User: What is the target?

Reply: It is a DNA alkylation repair protein from Streptococcus thermophilus, possibly just one domain of it.

User: The target sequence is MEECWQHPYREFQYIAMGYLDKKKKEFRPEDFSKLKELAQTKSWWDSIDQLDRIIGEITFYYPETKDFVRQWSLDEDFWLRRIAIDHQLIRKELTDTDLLAEVICNNFGQTEFFINKAIGWSLRNYSKVNPDWVRDLLITMLVKWHLLVLGKQESICRI

The starting design, an 88-residue minibinder, is DENEEKLDKVLDLLKSRGIKVMMFVDDREEKDTDAFIFGRDEKGGLFALHINFKEDEDGKEKKYTARMIEFPKDFLELFKEIKKIVKS

Co-folded model of the target and the binder:
Amino acid sequence: MEECWQHPYREFQYIAMGYLDKKKKEFRPEDFSKLKELAQTKSWWDSIDQLDRIIGEITFYYPETKDFVRQWSLDEDFWLRRIAIDHQLIRKELTDTDLLAEVICNNFGQTEFFINKAIGWSLRNYSKVNPDWVRDLLITMLVKWHLLVLGKQESICRI
Amino acid sequence: DENEEKLDKVLDLLKSRGIKVMMFVDDREEKDTDAFIFGRDEKGGLFALHINFKEDEDGKEKKYTARMIEFPKDFLELFKEIKKIVKS
């Protein structure tokens, strides 16, 4: 009975890069459940950067979906947390900095290699736009790291 | 590569001083690497710094910056040593 599951994946993989790039603006808020499923699917982890961009498009044009991204930033699956951190990577001046700070601080202090790489990518990209904002966030992250070591882990970065 | 070696030397210096480190690196571009480094010593002293390694397209000119983001006086001599490694 799992044969149709495998068949849709293979066809989707054959056209995935071209299809996703051509169709990224056609995705809507109701697509979040399917996109979540794809992000958690092993055969799709090589395409995670394209999923970042699709989520970024949806949240840009449909700001009510930001609540889904906030939930993803706290998910036990680090692939969802990675998308939450990096979904604004290419937004430059249009970055929602409150959301960026929230999703980074929800994940700061962890030892997950992919999460720390995602944080580094977002900090670097936004530092090209507003380095003073990034400096202030780094100071906040430093304080949070100190509090975590002292066992005071209720987040300063809560919204 | 050369930027990775310099970062490793900075990390070795910090480890030799008993400093615990958290680092966030963007090295996706071969000639332009950013590192955001947080350090904490055993006395609870804290610092943060930003290091960038950048070279031009033909590799003839290299630019290195190191900026203190939060660096108390107790770490100023350490920062001077870090700058020597970065500029070497």

Where is the site?

Reply: It lies mainly on target helices between Asn116 and Val149, plus a loop carrying Phe108 and Gly109. The binder covers it with strands and a loop. All structures and binding effects here are computed, not measured. Each mutant carries replacements in the binder and is compared with the incumbent, the best design so far.

User: What do p.Val25Leu and p.Asp32Met do?

Reply: Predicted binding is about unchanged, so the starting design stays. Strand position 25 only grazes the target with either side chain. Met32 gives up aspartate's salt bridge and backbone hydrogen bond to the target's Arg124, perhaps tolerably because other binder carboxylates remain nearby.

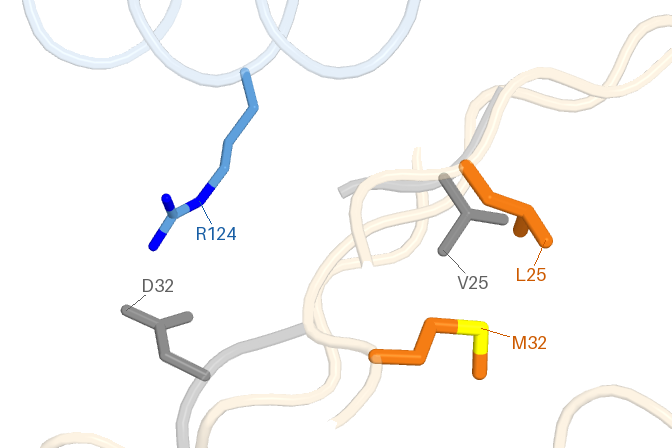
p.Val25Leu and p.Asp32Met near Arg124, with old side chains gray, new ones orange and target residues blue. In every panel, a dashed line is a polar contact in that particular model; the text follows the consensus of the predictions, so the two can differ.

User: And p.Phe24His with p.Asp34Thr?

Reply: This mutant is predicted to bind far worse, with no reliable pose. In the binder's strands, Phe24 normally rests against the target's Phe108, Asn116, Ile119 and Met141, while Asp34 pairs with the target's Arg124. Histidine is more polar and threonine uncharged, so either could be responsible.

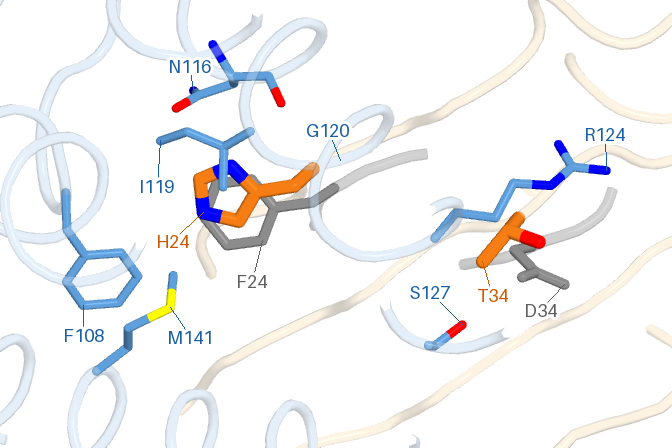
p.Phe24His and p.Asp34Thr with the target's Phe108, Ile119, Arg124 and Met141.

User: What about p.Phe24Met and p.Arg28Tyr?

Reply: Computed binding goes down sharply, and the binder's placement is uncertain. Methionine is hydrophobic but lacks Phe24's flat ring. Tyrosine displaces a loop arginine that lies against the target's Trp121 and hydrogen-bonds to its Asn125. The effects cannot be separated.

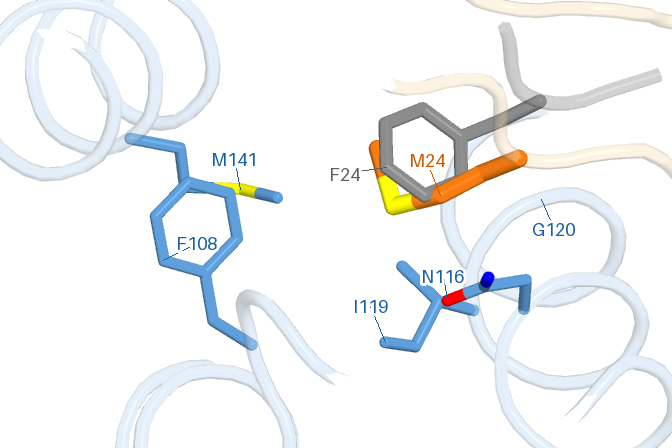
p.Phe24Met among the target's Phe108, Asn116, Ile119 and Met141.

User: How do p.Met22Asn and p.Arg28Glu fare?

Reply: They are predicted to destabilize the complex greatly, leaving no trustworthy pose. Met22, on the first strand, contacts the target's Phe108, Gly109 and Trp145. Asparagine may be too short to do likewise, and glutamate reverses the charge at binder position 28.

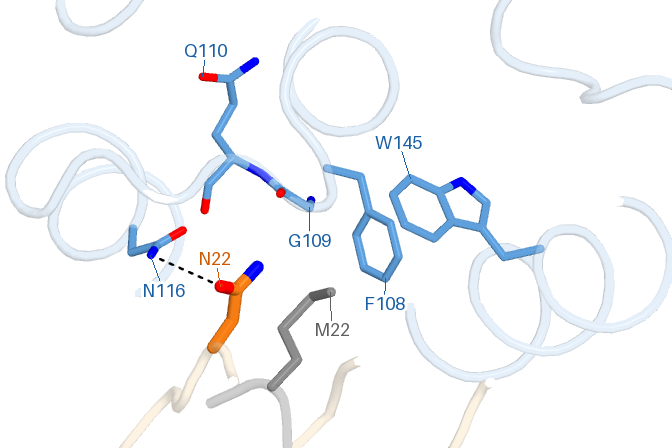
p.Met22Asn beside the target's Phe108, Gly109 and Trp145.

User: What of p.Lys20Glu, p.Val21Thr, p.Met22Phe and p.Glu29Asp?

Reply: The mutant comes out behind in the prediction. On the first strand, Glu20 moves against the target's Trp145, which Thr21, like valine, only brushes. Phe22 retains the target's Phe108 and Trp145 but loses Gly109. In the loop, the shorter Asp29 drops the salt bridge to the target's Arg124. Those losses may outweigh the gain.

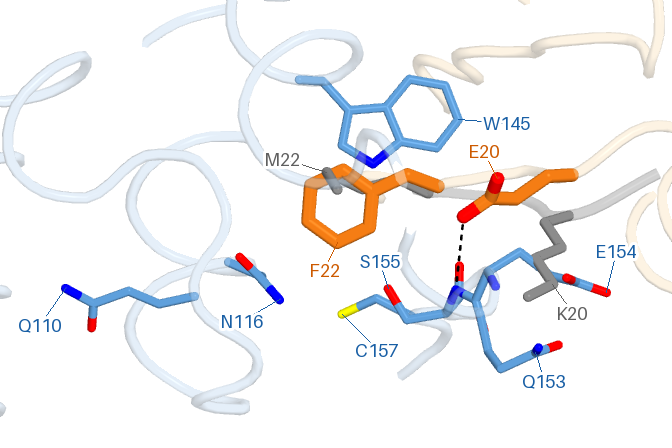
p.Met22Phe and p.Lys20Glu near the target's Gln110, Asn116 and Trp145.

User: And p.Met22Gln with p.Phe38Leu?

Reply: The pair is predicted to strengthen binding greatly and becomes the incumbent. Gln22 hydrogen-bonds to the backbone of the target's Gly109 and still lies against its Trp145. Leu38, on the second strand, retains phenylalanine's contacts with the target's Leu138, Met141, Leu142 and Trp145. Both let go of the target's Phe108. Glutamine plausibly combines methionine's reach with a polar tip, while leucine may fit more comfortably, but neither can be credited alone.

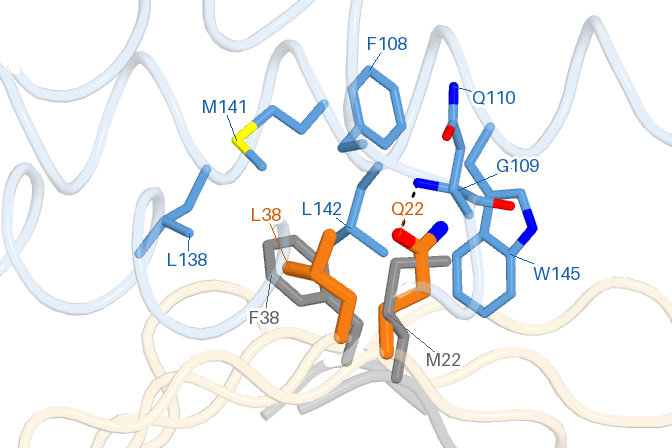
p.Phe38Leu and p.Met22Gln with the target's Gly109, Leu138, Leu142 and Trp145.

User: What happens with p.Leu46Ala and p.Glu70Met?

Reply: The prediction is roughly level, and the incumbent stays. Trimming third-strand Leu46 loses the target's His146 but keeps its Leu142. On the fourth strand, Met70 settles against the target's Ile139 and Leu142, where glutamate made little contact. Loss and gain may cancel.

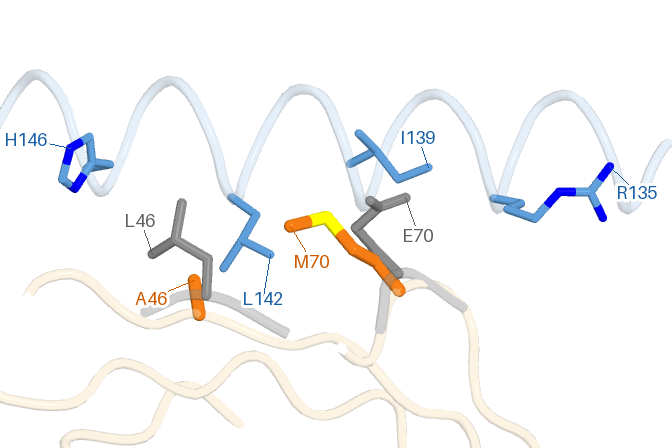
p.Leu46Ala and p.Glu70Met by the target's Ile139, Leu142 and His146.

User: How about p.Met68Pro, p.Ile69Ala, p.Glu70Arg and p.Asp74Ser?

Reply: Computed binding goes up, and all four are carried forward. Ala69 keeps isoleucine's contact with the target's Arg135 and adds its Leu138, while the binder's Phe36 gains the target's Val134. Pro68 and Arg70 only skim the surface, and loop residue Ser74 has no lasting contact. A smaller residue 69 may let the fourth strand sit closer, though no mutant isolates it.

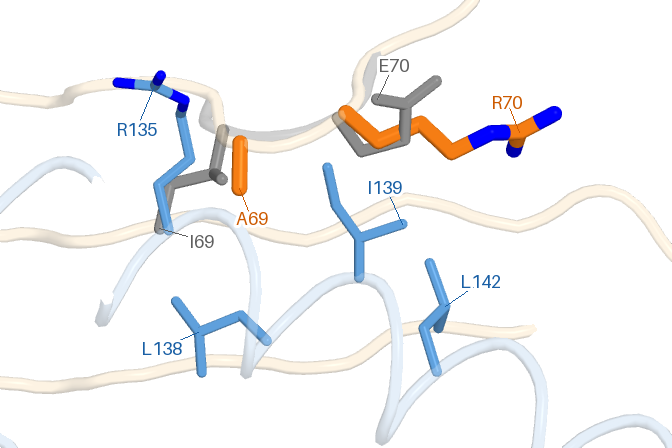
p.Ile69Ala and p.Glu70Arg facing the target's Arg135, Leu138, Ile139 and Leu142.

User: And p.Gln22Lys, p.Asp27Gln, p.Arg40Trp and p.Ala69Glu?

Reply: These are predicted to weaken binding severely, and no dependable pose emerges. The binder loses Gln22's amide, the carboxylate through which Asp27 pairs with the target's Lys117, and the flexible Arg40 chain along the target's Trp145 and Val149. Residue 69 also becomes charged beside the target's Leu138. Any of these could matter.

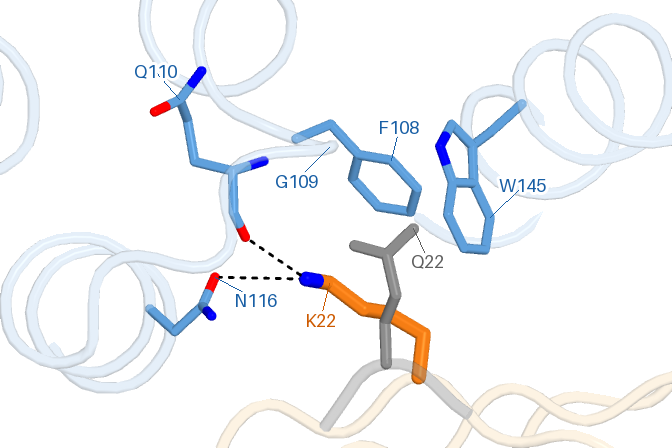
p.Gln22Lys near the target's Phe108, Gly109 and Trp145.

User: What do p.His50Lys and p.Glu77Asp do?

Reply: The mutant comes out far behind in the prediction. Third-strand residue 50 scarcely reaches the target's Ser127 before or after, and helical residue 77 has no stable target contact. The binder's Ala69 slips off the target's Leu138, but the contacts do not explain so large a drop.

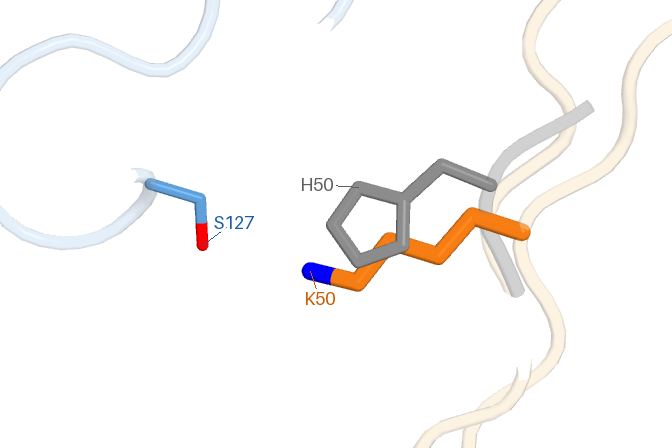
p.His50Lys beside the target's Ser127.

User: What about p.Asp32Trp and p.Asp34Trp?

Reply: Computed binding goes down steeply. These second-strand aspartates both formed salt bridges with the target's Arg124, and Asp32 also with its Lys128. Trp32 instead meets the target's Phe113, and Trp34 its Leu123 and Arg124. The binder's Gln22 loses its hydrogen bond too. Bulky rings seem a poor substitute for charge pairing here.

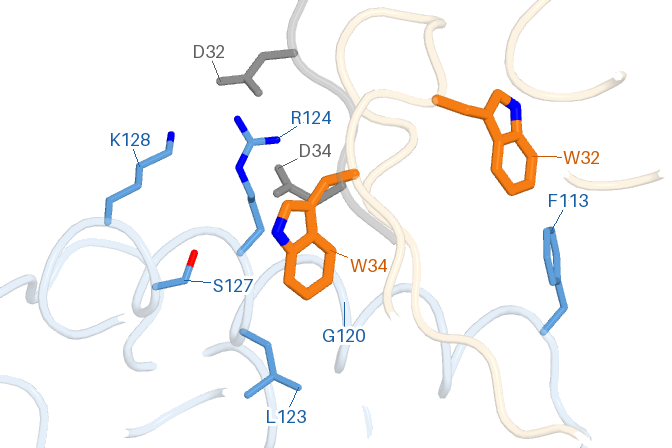
p.Asp34Trp and p.Asp32Trp with the target's Phe113, Leu123, Arg124 and Lys128.

User: And p.Gln22Ala, p.Asp26Gly, p.Asp34Glu and p.Leu38Tyr?

Reply: This mutant is predicted to bind much worse, with no convincing placement. Ala22 has no side-chain hydrogen bond to offer, and Gly26 removes a side chain that lay against the target's Trp121 and Arg124. Glu34 keeps its charge but is longer, while Tyr38 brings bulk and a hydroxyl to a hydrophobic patch. No single cause can be identified.

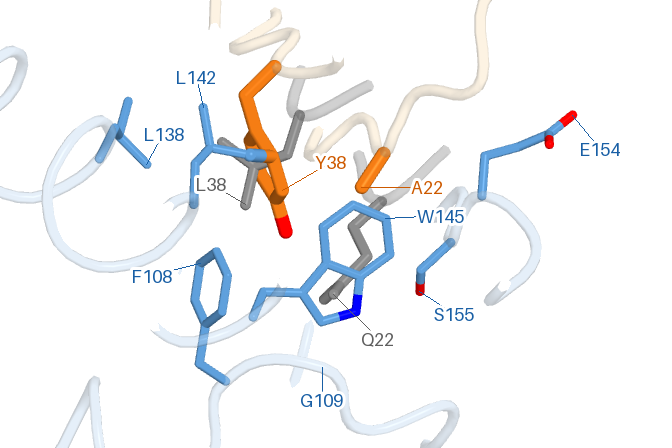
p.Leu38Tyr and p.Gln22Ala near the target's Gly109, Leu138, Leu142 and Trp145.

User: How do p.Phe24Lys and p.Phe47Tyr fare?

Reply: They are predicted to destabilize the complex heavily, and the pose is unresolved. Third-strand Phe47 hardly contacted the target's Leu142, so the likelier cause is Lys24, which would put a charge among the target's Phe108, Ile119 and Met141. That remains an inference.

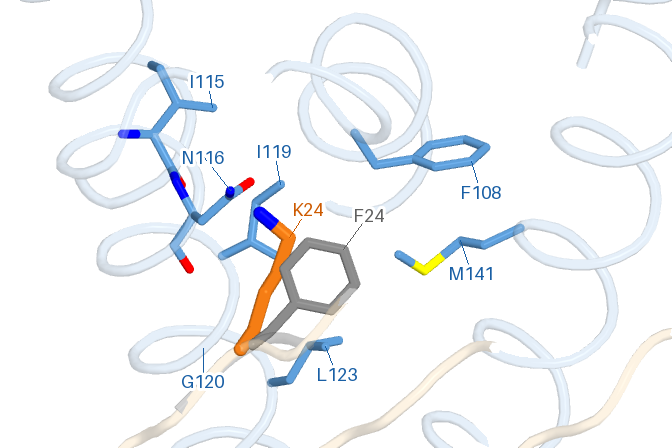
p.Phe24Lys, overlaid on the incumbent's pose, among the target's Phe108, Ile119 and Met141.

User: What of p.Val25Ile and p.Gly39Pro?

Reply: The pair is predicted to weaken binding greatly. Ile25 and Pro39 turn glancing contacts into firmer ones, with the target's Lys117 and Leu142 respectively. However, the binder's Lys20 and Gln22 leave the target's Trp145, and its Arg28 loses the hydrogen bond to the target's Asn125. Proline lacks a backbone NH and may distort the second strand.

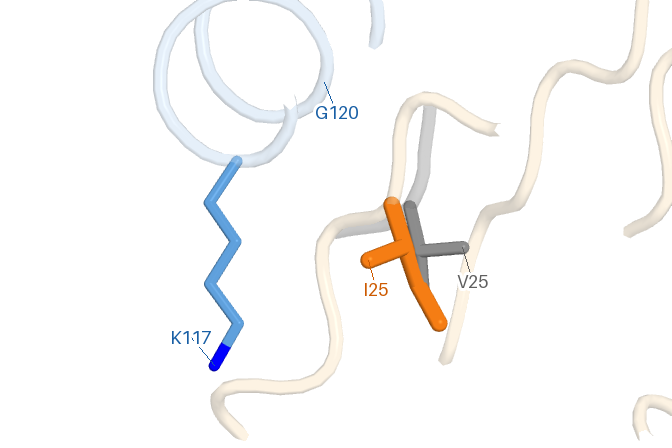
p.Val25Ile beside the target's Lys117 and Gly120.

User: And p.Phe24Tyr, p.Asp26Pro, p.Phe36Thr and p.Ala69Gly?

Reply: Computed binding goes down drastically, with no credible pose. Tyr24 adds a hydroxyl in largely hydrophobic surroundings, and Thr36 removes a ring that covered the target's Leu123, Arg124, Val134 and Leu138. Pro26 and Gly69 shed aspartate and alanine side chains that touched the target, and may also unsettle their strands.

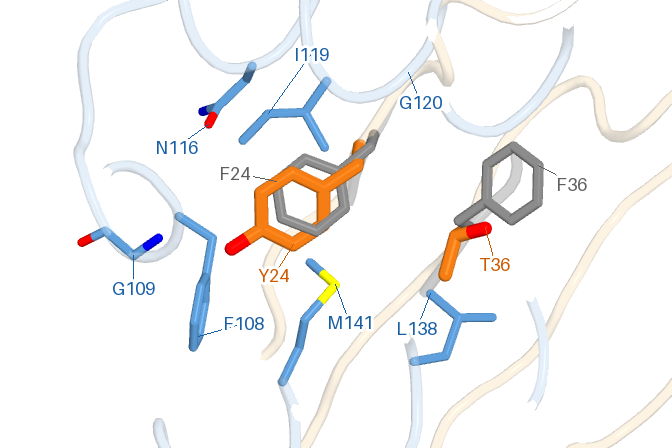
p.Phe24Tyr and p.Phe36Thr, overlaid on the incumbent's pose, near the target's Phe108, Ile119, Leu138 and Met141.

User: Which design is best overall?

Reply: The one carrying p.Met22Gln, p.Phe38Leu, p.Met68Pro, p.Ile69Ala, p.Glu70Arg and p.Asp74Ser. It is predicted to bind far better than the start, with a confidently modelled interface.

Its sequence is DENEEKLDKVLDLLKSRGIKVQMFVDDREEKDTDAFILGRDEKGGLFALHINFKEDEDGKEKKYTARPARFPKSFLELFKEIKKIVKS

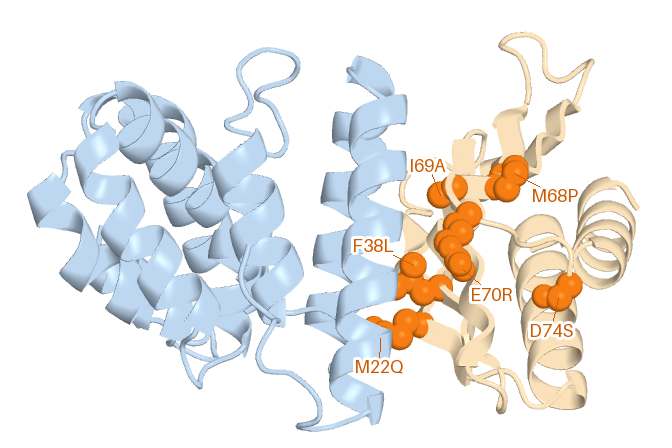
The whole final complex, with the target pale blue, the binder pale orange and side chains that differ from the start as orange spheres.

User: What does this target want from a binder?

Reply: The predictions favor a hydrophobic center, with binder Phe24 against the target's Phe108, Ile119 and Met141, and binder Phe36 and Leu38 over the target's Leu138 and its neighbors. At the edges, they favor binder Gln22 reaching the target's Gly109 backbone and a small residue at binder position 69.

They also favor binder carboxylates at 27, 29 and 34 facing the target's Lys117 and Arg124, and binder arginines at 28 and 40 along its Trp121 and Trp145. Binder positions 32, 46 and 70 seem more forgiving.

The predictions disfavor replacing Phe24 or Arg28, swapping both Asp32 and Asp34 for bulky rings, and placing proline at 26 or 39. Because replacements always came in groups, each single-position preference is an inference.